The site on this target, a helix-turn-helix domain-containing protein from Arcobacteraceae, posed a problem of mixed chemistry. Its loops set acidic side chains beside aliphatic and aromatic ones, with lysines on nearby helices. A binder, here a nanobody, had to cover the oily surfaces without stranding charged groups away from water or a partner.

Target sequence: MNVNFECLEKIPEIYNLLLLLQNEVKNKIEKRWLTTEELSVYIGYSKESIKNFIKDDELILNYHYYKKDRKNIFDKNAIDKWIMQDSNKNNTNNNDFIVNKLLNIAA

Starting nanobody: QVQLVESGGALVQPGGSLRLSCAASGFTSDIYVMRWYRQAPGKEREWVAGIRSTDGSTSYEDSVEGRFTISRDDARNTVYLQMNSLKPEDTAVYYCTKREFYRESGGSETYWGQGTQVTVSS

Modelled complex:
């Protein structure tokens, strides 16, 4: 059995790094479920913008968020995926009209 | 292969009624929003009404609320727009759209129909 003695000498350093990581995890609370106010801070949009995303069907009830005790509770995982998508394809404004017009040339 | 087909557009007198249909085929997601838009000559396309698959809720643009009703028939994969008390300003091409949401990717796609002409004239 080959043991790397260089790795054994690093055990005290690894232990200190693990203690630092443990403290970092304790100082961060990973939230799955966000209120509108928490979502606003998390993604950097105003609360008014978030209400408009709901109104415009960018964020869908029972998919991106849920109602609990008259509050909107957002699924952070669904929000992260929504943020990573091309917002032009999720926008219901004139972009859809322009794309359809271009596609009609191909037909 | 996905397809949206609108039908029911016609010429009607002011005060009349029409029912538009939008038949959807080839779609696979249970998370979707269907909407009606309209475009009058020389104007930008505007939203009219919407219905959501996840809770069945509906919404309407202010000028049509109380006159138009969006509904769906899941067995026929069809969405309807019942248009009552029609006015000349309702004259437009009406488009059906469907936006599907995909759980795994987090993405969505929007599909448009070809449109159906509604003309309200005395």
């Amino acid at each position: 059995m080959n043991v790397n003695f260089e790795c054994l000498e690093k055990i005290p350093e690894i232990y200190n790094l693990l203690l630092l990581l443990q403290n970092e995890v304790k100082n961060k609370i990973e939230k799955r479920w966000l209120t509108t106010e928490e979502l606003s801070v998390y993604i950097g949009y105003s609360k008014e913008s978030i209400k408009n995303f709901i109104k415009d069907d960018e964020l869908i009830l029972n998919y991106h968020y849920y109602k609990k005790d008259r509050k909107n509770i957002f699924d952070k995982n669904a929000i992260d995926k929504w943020i990573m998508q091309d917002s032009n394809k999720n926008n219901t404004n004139n972009n859809d009209f322009i794309v359809n017009k271009l596609l009609n040339i191909a037909a | 292969q996905v397809q949206l087909v609108e039908s029911g557009g016609a010429l009607v007198q002011p005060g009349g009624s029409l029912r538009l249909s939008c038949a959807a085929s080839g779609f696979t997601s249970d998370i979707y929003v269907m909407r009606w838009y309209r475009q009058a000559p020389g104007k930008e396309r505007e939203w009219v009404a919407g219905i959501r698959s996840t809770d069945g809720s509906t919404s309407y643009e202010d000028s049509v609320e109380g006159r138009f009703t969006i509904s769906r028939d899941d067995a026929r994969n069809t969405v309807y727009l019942q248009m009552n008390s029609l006015k000349p300003e309702d004259t437009a091409v009406y488009y059906c759209t469907k936006r599907e949401f995909y759980r795994e990717s987090g993405g969505s796609e929007t599909y448009w129909g070809q449109g159906t002409q509604v003309t309200v004239s005395s």

All structures, and all verdicts on whether binding rose, fell or held, were computed rather than measured. Numbering runs sequentially along each chain, not by an antibody scheme.

## Round 1: R52K/S108E

The binder was changed by R52K/S108E, and predicted binding suffered. In CDR2, R52 had formed a salt bridge with target D57, while S108 in CDR3 had grazed target K89 and N90. The variant could not be placed reliably, and neither substitution could be blamed alone. The starting design remained the current lead.

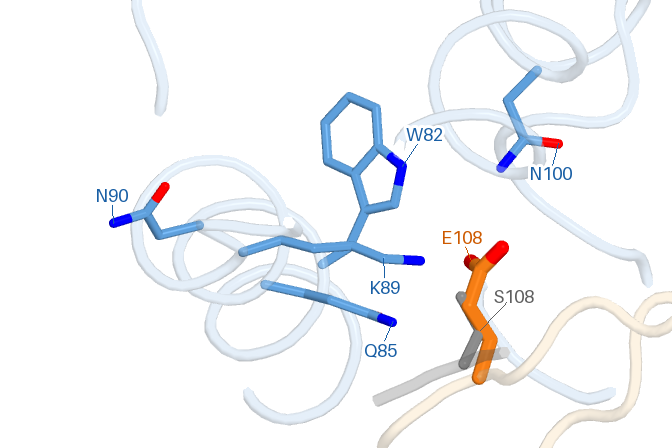
S108E, with the old side chain gray, the new one orange and target residues, including Q85, K89 and N90, blue. In every panel, a dashed line is a polar contact in that particular model; the text goes by what most predictions agree on, which may be fewer bonds.

## Round 2: R52D/G107N

Variant R52D/G107N showed a large loss of predicted affinity and had no dependable pose. Aspartate put a negative charge where arginine had paired with target D57, so repulsion was plausible. However, CDR3 also lost a flexible glycine at the edge of target Q85, which may have contributed.

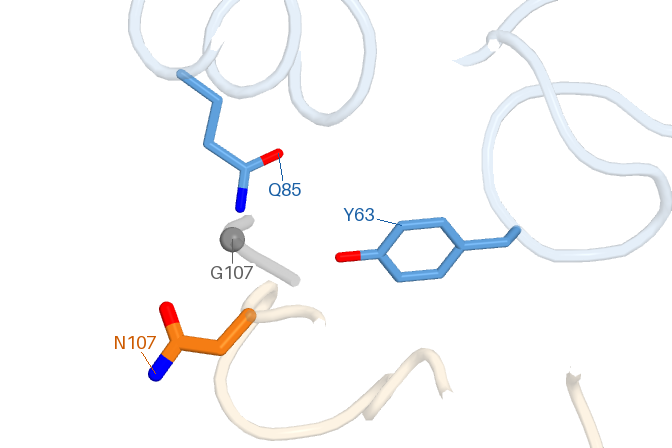
G107N, with target Y63 and Q85.

## Round 3: R52H

R52H was predicted to leave binding about the same. Histidine replaced the salt bridge by hydrogen bonding to target D57 and resting against it, which suggested that a full positive charge was dispensable here. The substitution was not carried forward.

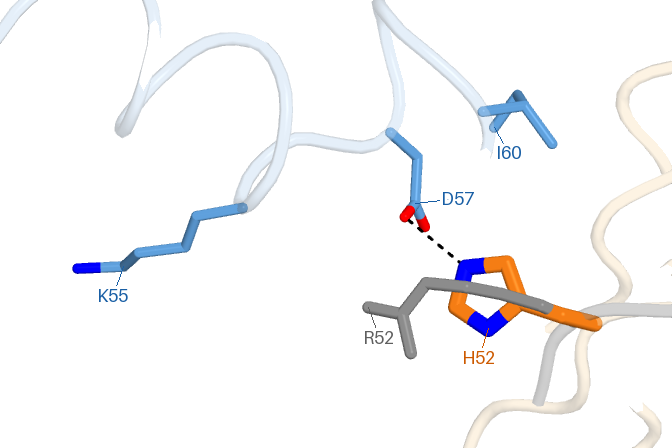
R52H, with target K55, D57 and I60.

## Round 4: R103P

The substitution R103P in CDR3 enhanced predicted binding. Arginine had hydrogen bonded to target K81 through its backbone. Proline preserved that bond and added packing against target Y63, although the pose shifted and binder Y102 lost its backbone hydrogen bond to that tyrosine.

Proline rings sit well against aromatic rings and restrict loop motion, and either property may have helped. This variant became the current lead.

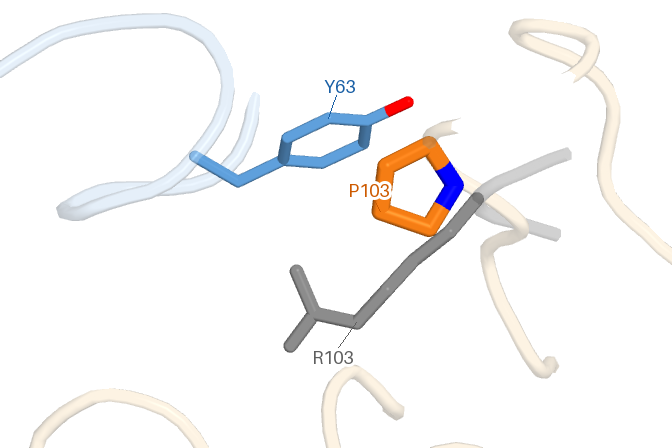
R103P, with target Y63.

## Round 5: D55M

Adding D55M brought a steep drop in computed affinity. In CDR2, D55 had lain against target L61, a seemingly suitable neighbor for methionine, yet no credible complex emerged. The old contact did not explain the loss.

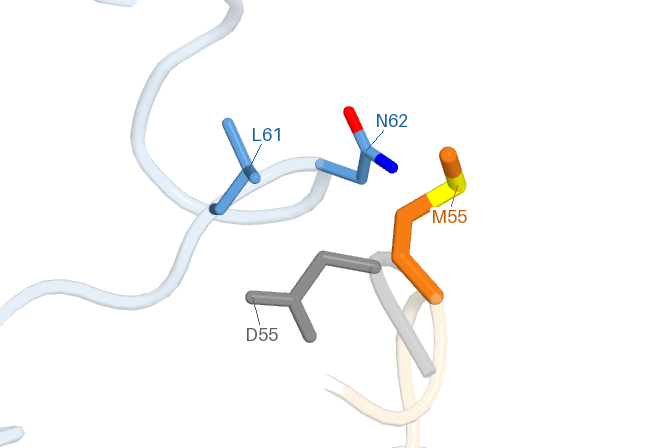
D55M, with target L61 and N62.

## Round 6: Y102W

Y102W was predicted to weaken binding. Both tyrosine and tryptophan at this CDR3 position merely brushed target Y63. The larger ring thus gained no contact, and the accompanying shift in pose may have been unfavorable.

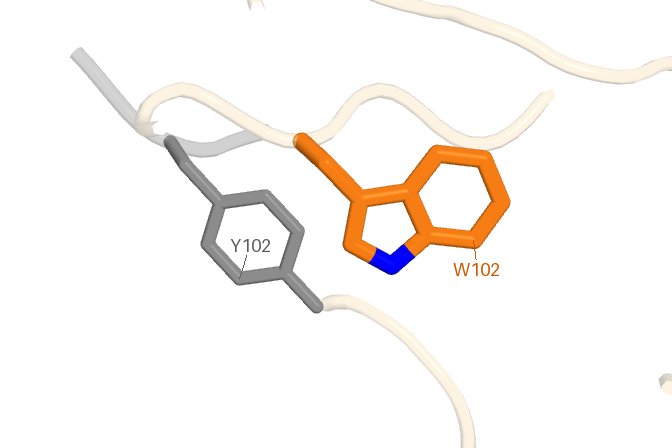
Y102W, with no target residue close enough to draw.

## Round 7: R99N/G107Q

The current lead was changed by R99N/G107Q, and modelled binding was severely impaired, leaving the pose uncertain. In CDR3, R99 had formed a salt bridge with target E58, which a short, neutral asparagine could not reproduce. That was a likely cost, but it could not be separated from replacing G107 near target Q85.

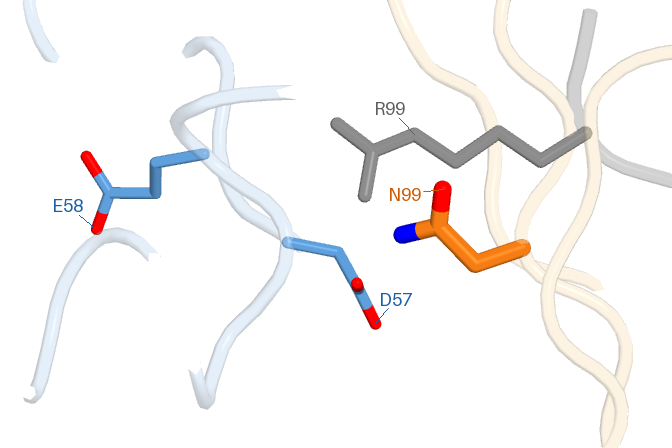
R99N, with target D57 and E58.

## Round 8: S105E

Variant S105E lost a great deal of predicted affinity. This CDR3 serine had only skimmed target K81 and Q85. Glutamate might in principle have paired with the lysine, but no reliable pose supported that, and such light contacts left the loss unexplained.

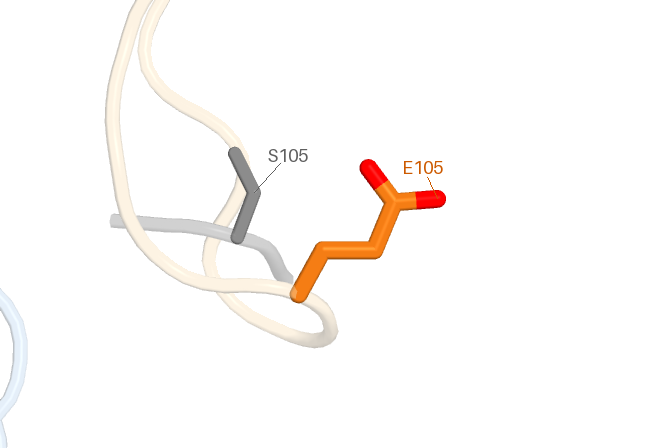
S105E, with no target residue near enough to show.

## Round 9: I31M

I31M was computed to weaken binding sharply, with no convincing placement on the target. In CDR1, I31 had nestled against target Y63. Since methionine is also hydrophobic, the compact, branched shape of isoleucine probably mattered.

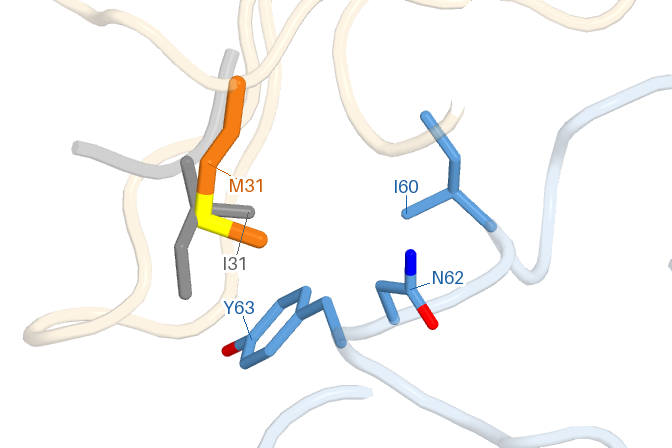
I31M, with target I60, N62 and Y63.

## Round 10: R35K/F101Y

The binder received R35K/F101Y, and predicted binding improved. In CDR1, lysine kept the salt bridge to target D57 but gave up arginine's packing on that residue and its hydrogen bond to the backbone of target D56. In CDR3, tyrosine retained phenylalanine's packing against target I60 and Y63, lost that against H64, and gained a hydrogen bond to the backbone of target D57.

Tyrosine seemed suited to a hydrophobic patch with a polar rim, but the pose shifted and neither substitution was tested alone. Both joined R103P in the current lead.

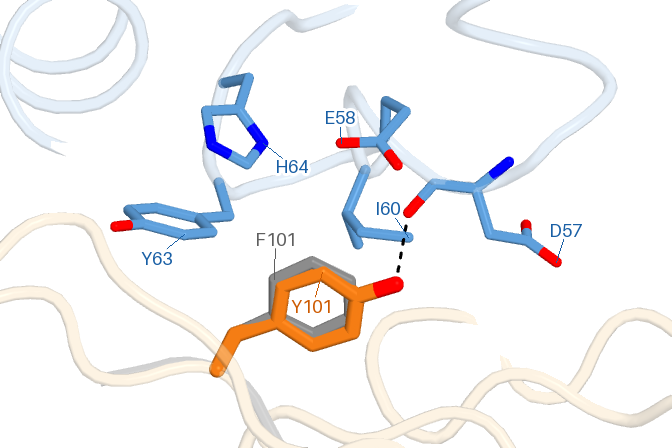
F101Y, with the old binder laid onto the new pose, beside target D57, I60, Y63 and H64.

## Round 11: Y101N

Variant Y101N showed a large fall in predicted affinity and yielded no trustworthy pose. Asparagine can form hydrogen bonds, but it was probably too small and polar to cover target I60 and Y63 as tyrosine had.

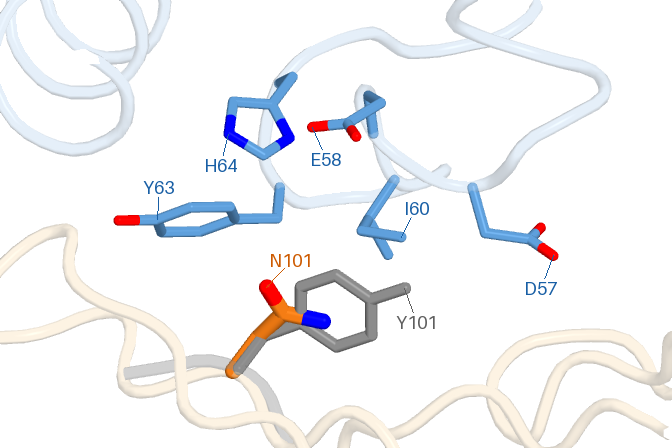
Y101N, with target D57, I60, Y63 and H64.

## Round 12: Y101I

Y101I was predicted to weaken binding greatly, and its pose was unresolved. Isoleucine offered hydrophobic surface, but neither a flat ring for target I60 and Y63 nor a hydroxyl for the backbone of target D57. Oiliness alone appeared insufficient.

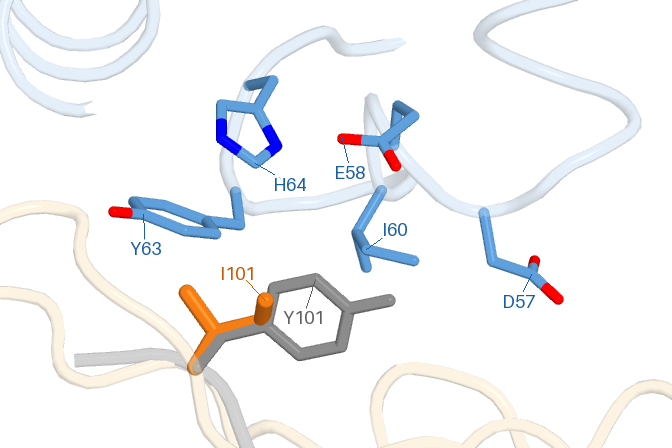
Y101I, laid onto the earlier design's pose, with target D57, I60 and Y63.

## Round 13: T54V/S105W

The current lead was altered by T54V/S105W, and a marked impairment of computed binding followed. In CDR2, T54 had packed against target I60, hydrogen bonded to the backbone of target L61, and bonded through its own backbone to target N62. Valine, similar in shape but lacking the hydroxyl, only rested on L61.

Tryptophan at binder position 105 scarcely reached target K81, the pose moved, and binder I31 lost its packing on target Y63. The missing hydroxyl was a plausible cause, though the added bulk could also have hurt.

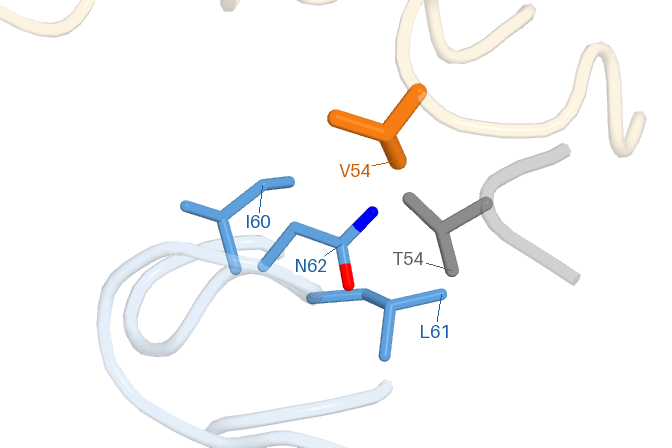
T54V, with target I60, L61 and N62.

## Round 14: Y102H

Variant Y102H roughly matched the current lead in predicted affinity and was not kept. The pose shifted, but histidine, like tyrosine, made only glancing contact with target Y63. This position seemed to tolerate a smaller ring better than the larger tryptophan.

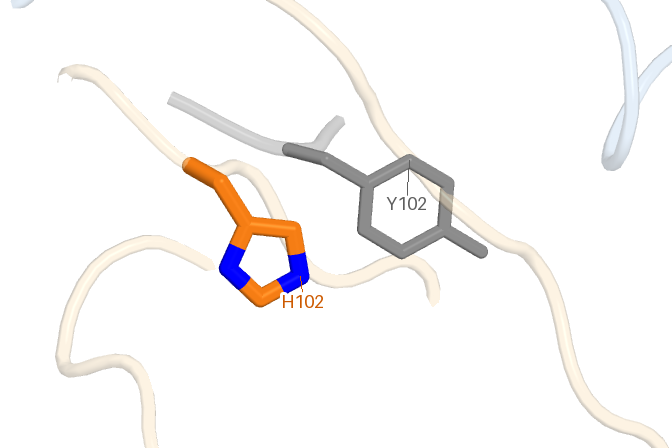
Y102H, with no target residue within drawing range.

## Round 15: Y101L

Y101L was modelled as binding far more weakly, with no secure pose. Leucine branches farther from the backbone than isoleucine, yet it too failed to stand in for tyrosine against target I60 and Y63. Since phenylalanine had served earlier, the aromatic ring looked like the key feature.

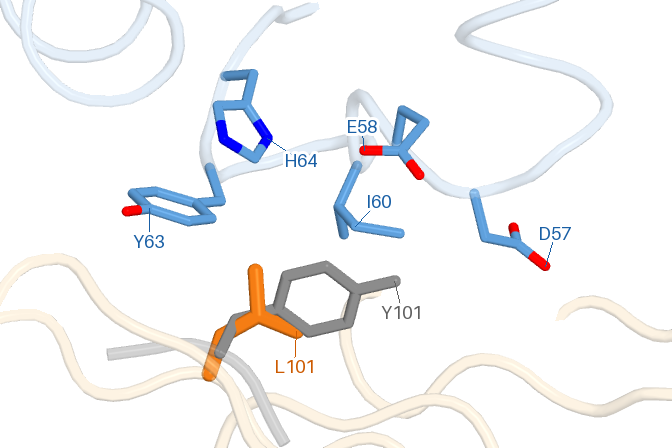
Y101L, laid onto the earlier design's pose, with target D57, I60 and Y63.

## Round 16: R52H

The binder was changed by R52H, now alongside R35K/F101Y/R103P, and predicted binding increased. Histidine again exchanged the salt bridge with target D57 for a hydrogen bond, and this time it was retained.

The contacts did not settle why a formerly neutral substitution helped. Binder K35 and Y101 also engaged target D57, so the altered surroundings may have favored a smaller, less charged partner.

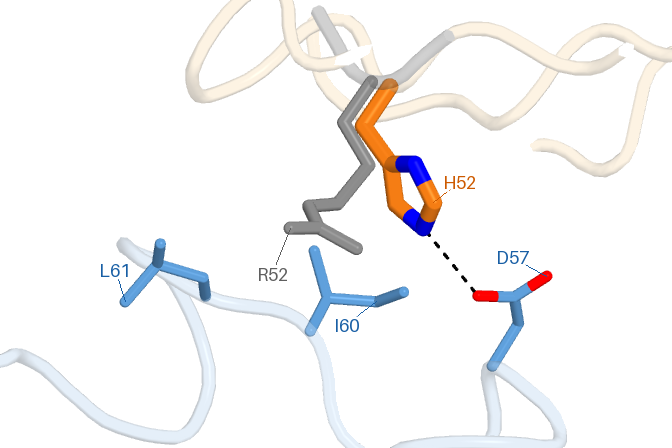
R52H, with target D57, I60 and L61.

## The final design and its lessons

The best design carried R35K/R52H/F101Y/R103P. It had a confidently modelled interface and was predicted to bind far better than the starting nanobody.

Final sequence: QVQLVESGGALVQPGGSLRLSCAASGFTSDIYVMKWYRQAPGKEREWVAGIHSTDGSTSYEDSVEGRFTISRDDARNTVYLQMNSLKPEDTAVYYCTKREYYPESGGSETYWGQGTQVTVSS

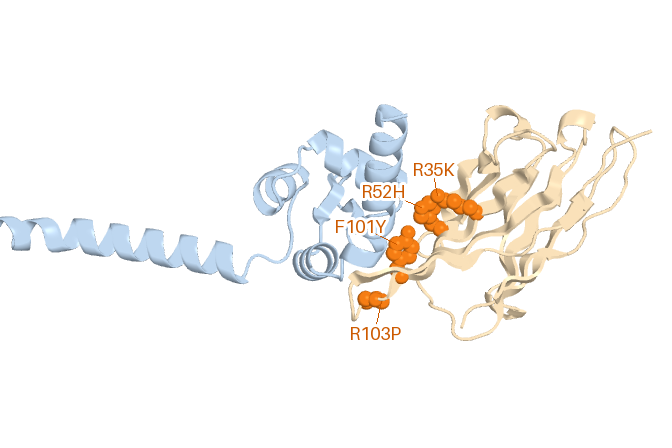
The whole final complex, with the target pale blue, the binder pale orange and side chains that differ from the start as orange spheres.

The predictions favored a binder that answered both halves of the site's chemistry. Target D57 took a salt bridge from K35, hydrogen bonds from H52 and Y101, and packing from V33. Target I60 and Y63 were best covered by an aromatic ring at binder position 101, with branched I31 and rigid P103 also against Y63. The favored design kept T54 for hydrogen bonding to the target loop, D55 against target L61, and the charged R99 and E109 opposite target E58 and K89, respectively.

The predictions disfavored nonaromatic residues at binder position 101, methionine at 31 or 55, tryptophan at 102 and glutamate at 105. Paired substitutions argued more tentatively against an acid at 52 and against replacing T54, R99 or G107.